The target is nucleoside 2-deoxyribosyltransferase from Erysipelotrichaceae.

Target sequence: MRIYLAGPITGTDDYVERFKEVEESLTSPGIEVVNPVTDLILDYEEYIIRGLKMLAECDWIFMLDGWENSNGAKLEYQYAKTVGKKIVFQGDDNMNFFIEKSLAGITGFFQNLANAVGRSFPLDSQELDDE

Starting minibinder: QSLSELELVAEIIRNEFEKLGNRFVKFLEKTGRFSKEDIEEIKKIIEKGKEKELSDLVEEEIAAQ

Folding the sequences together gives this model.
């Protein structure tokens, strides 16, 4: 499960911390958070293109508070709607997001456990249907 | 409302852990590589992982409010 973070960056003093806090709260085995915050010095168009490329590789877009005031985040939101990315908003109850996130976390847990005991564990029920 | 949804997701977590946990233990037992004591330790690890996932869900729901 890959989750892209979208929110205001330019014009705020604490954006690095706000994105990092969300990233840390969402990151677990089986869940990859794509945080677009970067030290790269890019032109505005380059920032936008880079963000859209990163988002294209994700399953979910996570809209941070204040995204409505960010032209870049609003563009990413419209892209996500157009191509059918799943959308969740900070602070909102999204049952499908919580379920998918929880299932991905459990899958990641068992994959890590299998790796730790030196085995390949089939997580697909078809691969385990010898019962 | 959100508490009712939290309880639903928690039940999904418990059921999925039990399903995959039982299948994982059975899979390891079939290899013949793991002792009875190894299997019990692995079951304890799975139980801790379940409790961690449930605890994280509660923390995320509190942060979302």
């Amino acid at each position: 499960m890959r989750i892209y973070l979208a929110g205001p960056i330019t014009g705020t003093d604490d954006y690095v911390e706000r994105f990092k806090e969300v990233e840390e709260s969402l990151t677990s085995p089986g869940i990859e958070v794509v945080n677009p915050v970067t030290d790269l010095i890019l032109d505005y168009e380059e920032y936008i293109i880079r963000g859209l490329k990163m988002l294209a590789e994700c399953d979910w877009i996570f809209m941070l508070d204040g995204w409505e005031n960010s032209n870049g985040a609003k563009l990413e939101y419209q892209y996500a709607k157009t191509v059918g990315k799943k959308i969740v908003f900070q602070g909102d109850d999204n049952m499908n997001f919580f379920i998918e996130k929880s299932l991905a976390g459990i899958t990641g847990f068992f994959q890590n456990l299998a790796n730790a005991v030196g085995r390949s564990f089939p997580l697909d029920s078809q691969e385990l249907d010898d019962e | 409302q959100s508490l009712s949804e939290l309880e639903l997701v928690a039940e999904i977590i418990r059921n999925e852990f039990e399903k995959l946990g039982n299948r994982f233990v059975k899979f390891l037992e079939k290899t013949g590589r793991f002792s009875k004591e190894d299997i019990e330790e692995i079951k304890k690890i799975i139980e801790k992982g379940k409790e961690k996932e449930l605890s994280d869900l509660v923390e995320e729901e509190i942060a979302a409010q």

All structures and effects here come from comparing predicted interfaces, not from measurement.

Problem: What does E16V, in the binder's first helix, do?

Solution: Computed binding goes down sharply. E16 lies against target L103 and I106, but the mutant cannot be placed reliably. The site may need a longer, polar side chain.

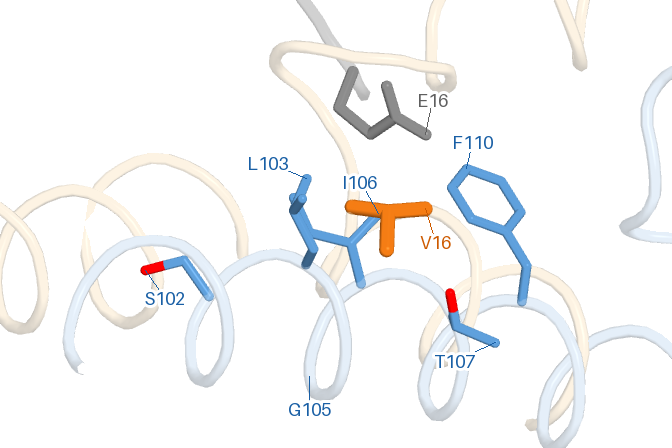
E16V on the starting pose near target L103 and I106, with the old side chain gray, the new one orange and target residues blue. Only one of the repeated predictions is pictured each time, with dashes for its possible hydrogen bonds; the text follows the consensus of the predictions, so the two can differ.

Problem: How do E5V and L20E fare together?

Solution: The mutant ranks far lower. Originally, E5 touches target M95 near the like-charged D93, and L20 meets target F110. With no dependable new pose, neither change can be singled out.

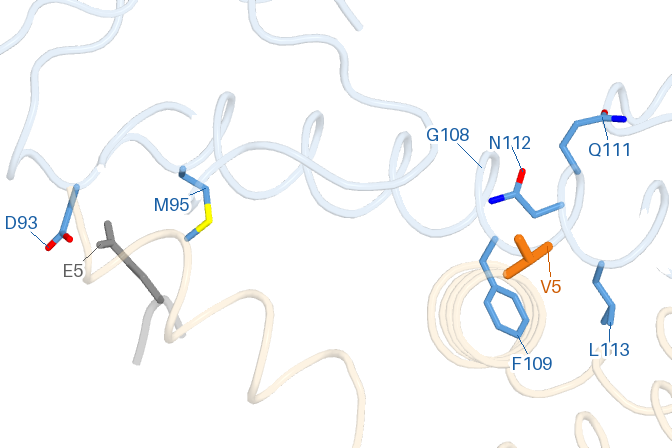
E5V on the starting pose near target D93 and M95.

Problem: What follows from E53F, in the second helix?

Solution: It outperforms the start in silico and becomes the baseline, the design to beat. E53 only grazes target S102 and I106, whereas the ring rests against G105, I106 and F109. Covering this nonpolar patch apparently outweighs a lost salt bridge between binder K30 and target D130.

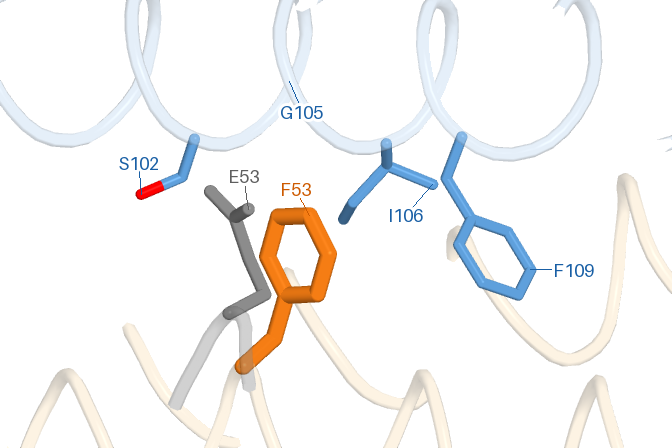
E53F with target G105, I106 and F109.

Problem: What about I46P, in the same helix?

Solution: It is a much poorer predicted binder. I46 sits against target F110 and L113, and the mutant has no trustworthy pose. Proline probably disrupts the helix as well as removing hydrophobic bulk.

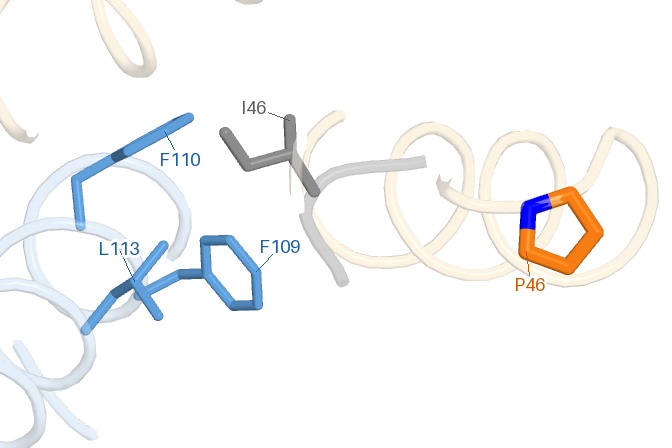
I46P on the baseline pose near target F110 and L113.

Problem: Does the shortening in E60D matter?

Solution: Computed binding hardly moves, and E60 stays. Aspartate keeps the salt bridge to target K101 but loses contact with F98, suggesting that this extra contact matters little.

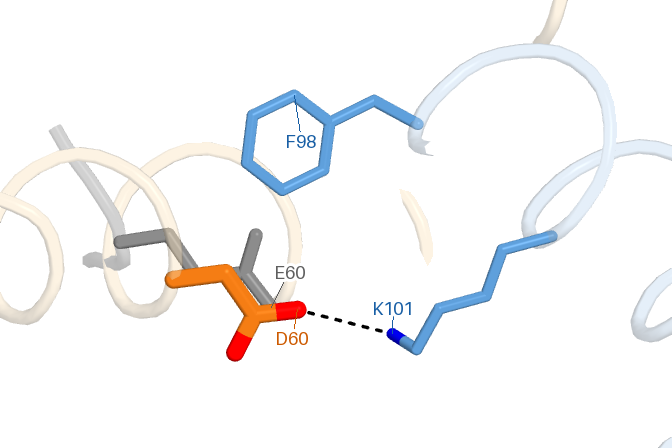
E60D with target F98 and K101.

Problem: What do N15G and E16R do together?

Solution: The pair ranks higher and is carried forward. R16 still meets target L103 and adds hydrogen bonds to the backbone of E24, S25 and T27, while its own backbone bonds to S28. G15 brushes target S28 and P29, where N15 had no stable contact. Binder S4 and E7 also reach target W60, and E7 pairs with K86. Arginine's reach suits exposed carbonyls and glycine may make room, but their contributions are not separated.

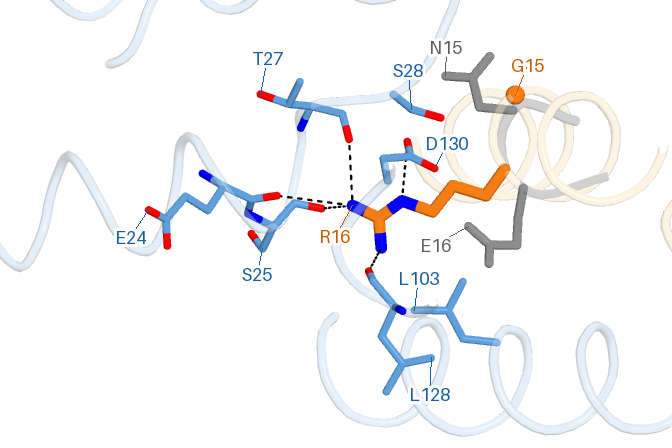
E16R and N15G near target E24, S25, T27 and S28, with the old binder laid onto the new pose.

Problem: How does the combination S4D, G15K and F27K compare?

Solution: It underperforms badly in silico. Charges replace residues beside target W60 (S4), S28 and P29 (G15), and S120, F121 and P122 (F27). Any of them could be responsible, and the new pose is too uncertain to read.

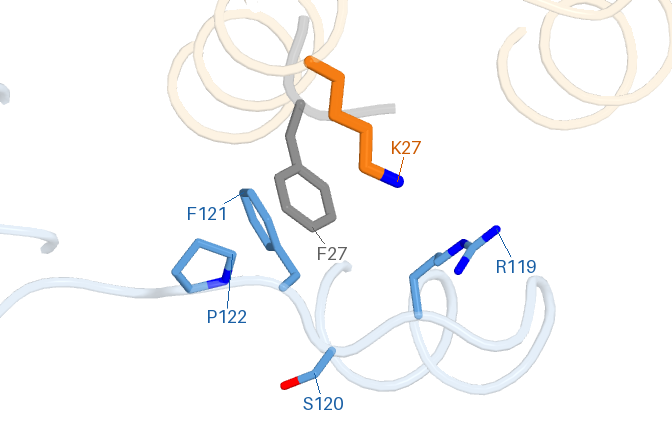
F27K on the baseline pose near target S120, F121 and P122.

Problem: What is the effect of K19E with the loop change F34L?

Solution: The mutant ranks about level, and the baseline stands. Position 19 keeps target P29 but loses D130 and E131, including a hydrogen bond. L34 only skims target R119, where F34 lay against both V117 and R119. These contacts seem dispensable.

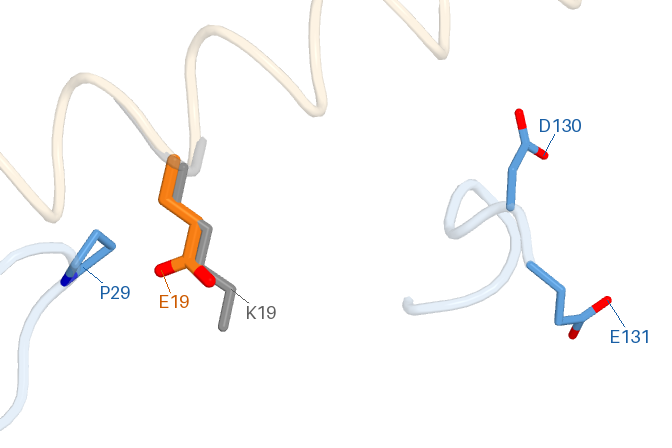
K19E with target P29, D130 and E131.

Problem: What does E5T do alone?

Solution: It is computed to be neutral and is not kept. Threonine retains target M95 and gives up V88, so glutamate's length and charge appear unnecessary.

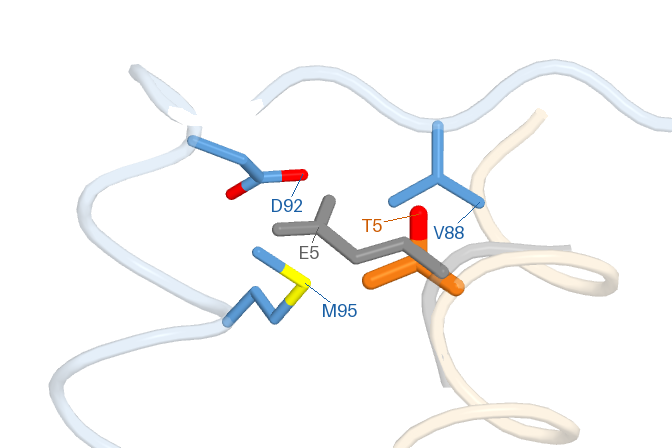
E5T with target V88 and M95.

Problem: What happens with E7A, R16L and R23E?

Solution: Computed binding drops steeply. A7 loses target W60 and the K86 salt bridge. L16, which cannot hydrogen-bond through its side chain, loses the links to the target backbone and only grazes L103 and I106. Position 23 remains peripheral. The pose shifts, plausibly because polar anchors at 7 and 16 vanish together.

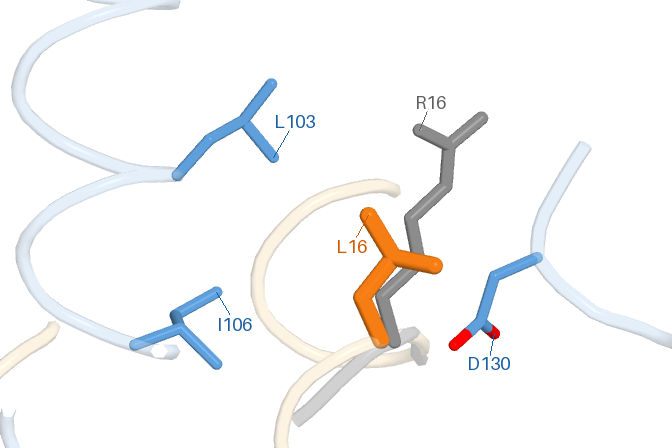
R16L near target L103 and I106, with the old binder laid onto the new pose.

Problem: How does L57F, in the second helix, fare?

Solution: It is computed to be unfavorable. L57 nestles against target F98, but the ring makes only glancing contact. Binder V9 also loses F98, and I13 loses target I106. Added bulk evidently does not guarantee a closer fit.

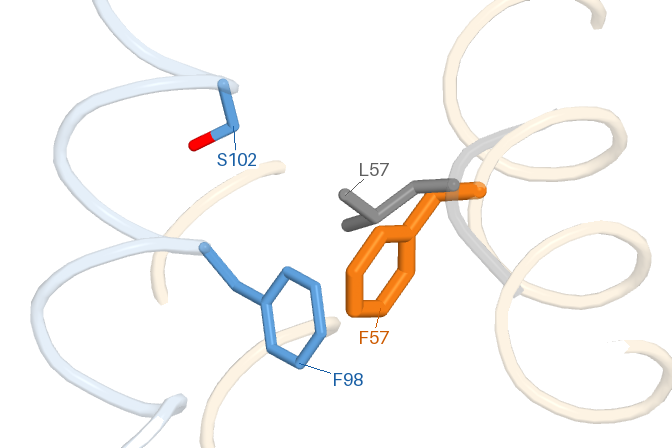
L57F with target F98 and S102.

Problem: What comes of E5P, L6I and E11L?

Solution: The mutant ranks far below the baseline. P5 keeps target M95 but loses V88, I6 loses a faint touch on F98, and L11 adds I31 to its M1 contact. Binder S4 leaves target W60. Proline may disturb the start of the helix, though it is not tested alone.

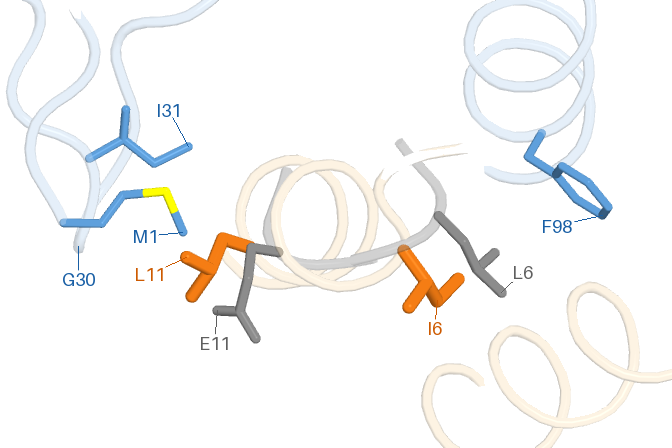
E11L and L6I with target M1, I31 and F98.

Problem: And E11A, L57Y and E61Q together?

Solution: Computed binding is essentially unchanged, so none is kept. A11 still meets target M1, and Y57 and Q61 still meet F98. Tyrosine's tolerance here argues against a simple ban on rings at 57, although the accompanying changes could mask a cost.

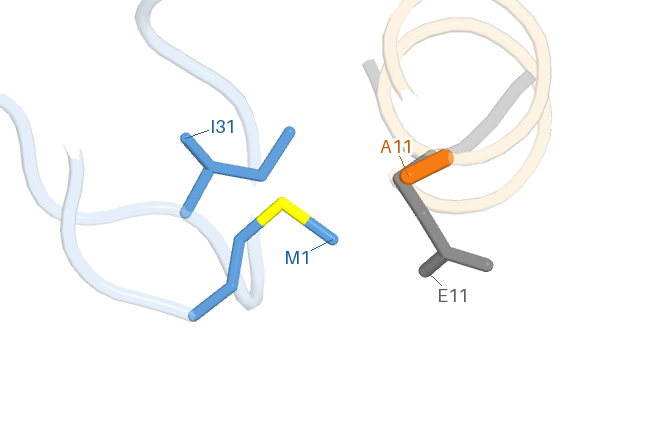
E11A with target M1 and I31.

Problem: What does E61M do?

Solution: It is a better predicted binder and becomes the baseline. Both side chains touch target F98, but flexible, nonpolar methionine probably suits the ring better than a carboxylate. Binder A64 gains contact with F98 as V9 loses it.

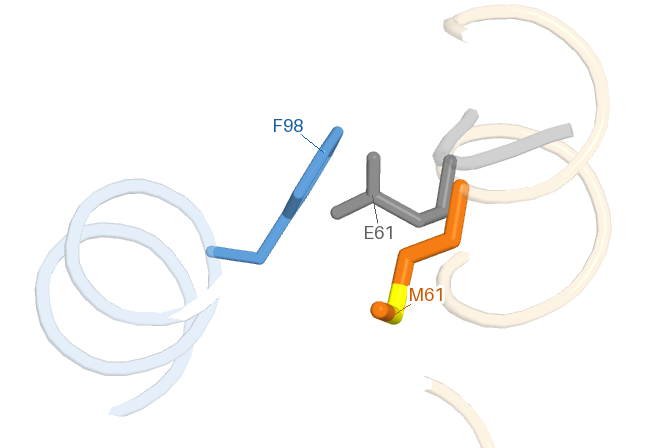
E61M with target F98.

Problem: How do S4A, E5T and F27A compare?

Solution: Computed binding goes up, and all three are carried forward. A4 keeps target W60. T5 meets target M95 and removes a charge beside D92, possibly easing repulsion. A27 gives up target S120, F121 and P122, just brushing E127, while binder R33 gains a hydrogen bond to the P122 backbone. R16 loses its bonds to target T27 and S28. E5T alone was neutral on an earlier baseline, so the credit stays with the set.

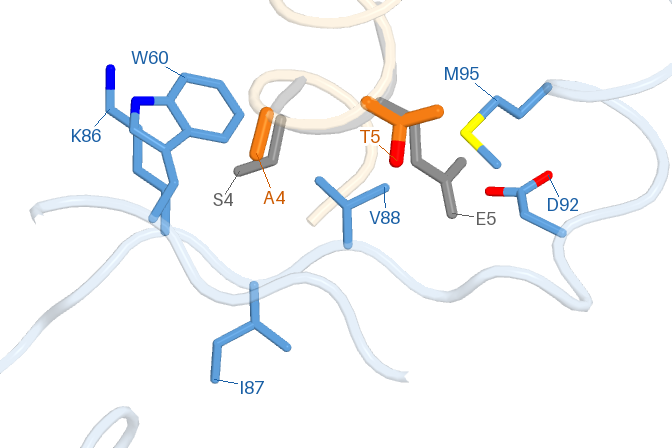
S4A and E5T with target W60, D92 and M95.

Problem: What results from L20A, R23K and L28A?

Solution: The ranking stays about the same, as does the baseline. A20 keeps target F110 but loses I106 and E131, A28 trades L128 for a light touch on L123, and K23 remains marginal. Large side chains seem optional at 20 and 28.

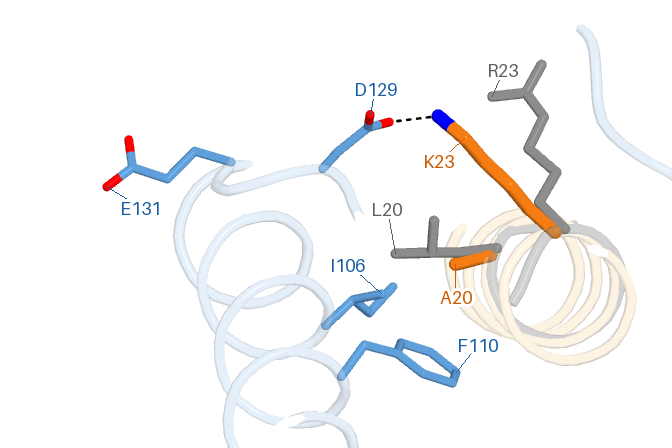
L20A and R23K with target I106, F110, D129 and E131.

Problem: What does R23W do?

Solution: It makes no clear difference in silico and is set aside. R23 only grazes target E131, and tryptophan finds no consistent partner, probably because this position lies at the interface's edge.

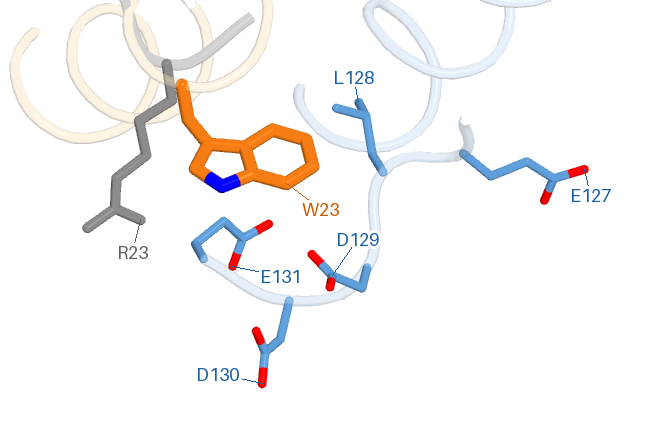
R23W near target residues E127 to E131.

Problem: How does L20E fare alone?

Solution: It is a comparable predicted binder and is not adopted. E20 loses target E131 but still meets I106 and F110, presumably through its nonpolar stem. The earlier drop with E5V and L20E may therefore reflect E5V, the pairing or the different baseline.

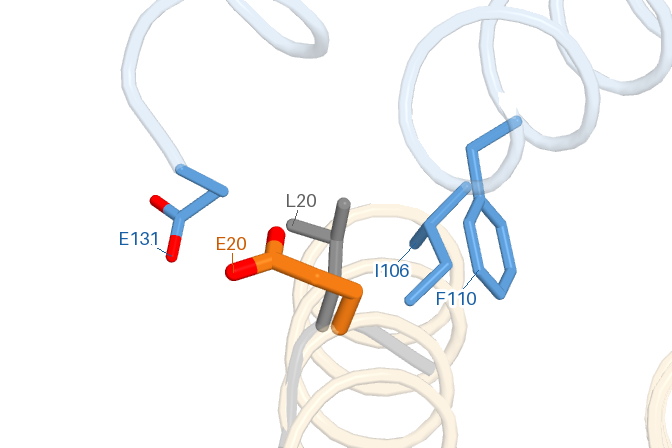
L20E with target I106, F110 and E131.

The best design carries S4A, E5T, N15G, E16R, F27A, E53F and E61M, and is a far better predicted binder than the start, with a confidently modelled interface.

Final sequence: QSLATLELVAEIIRGRFEKLGNRFVKALEKTGRFSKEDIEEIKKIIEKGKEKFLSDLVEEMIAAQ

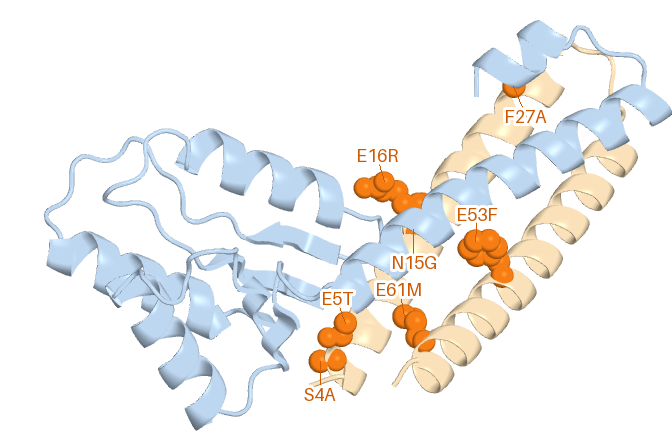
The final complex, with the target pale blue, the binder pale orange and side chains that differ from the start as orange spheres.

The predictions favor nonpolar coverage of the target's helical face from M95 to A114. Binder F17, F24, I46 and F53 cover the stretch holding target I106, F109, F110 and L113, while L57, M61 and A64 surround target F98. The best single changes replace glutamate with an aromatic ring at 53 and methionine at 61. Binder V9 and I13 add hydrophobic contacts, though they, F17 and F24 are never varied.

Around this core, the predictions favor arginine at 16, reaching the target backbone at S25, with glycine at 15. Acidic side chains at binder 7 and 60 pair with target K86 and K101. Small, uncharged residues suit binder 4, 5 and 27, at least in combination, and positions 20 and 23 are permissive in the final design.

The predictions disfavor proline at 46, phenylalanine at 57 and valine at 16. Less certainly, because they come with other changes, they also disfavor proline at 5, leucine at 16, loss of the acid at 7, and charges introduced together at 4, 15 and 27.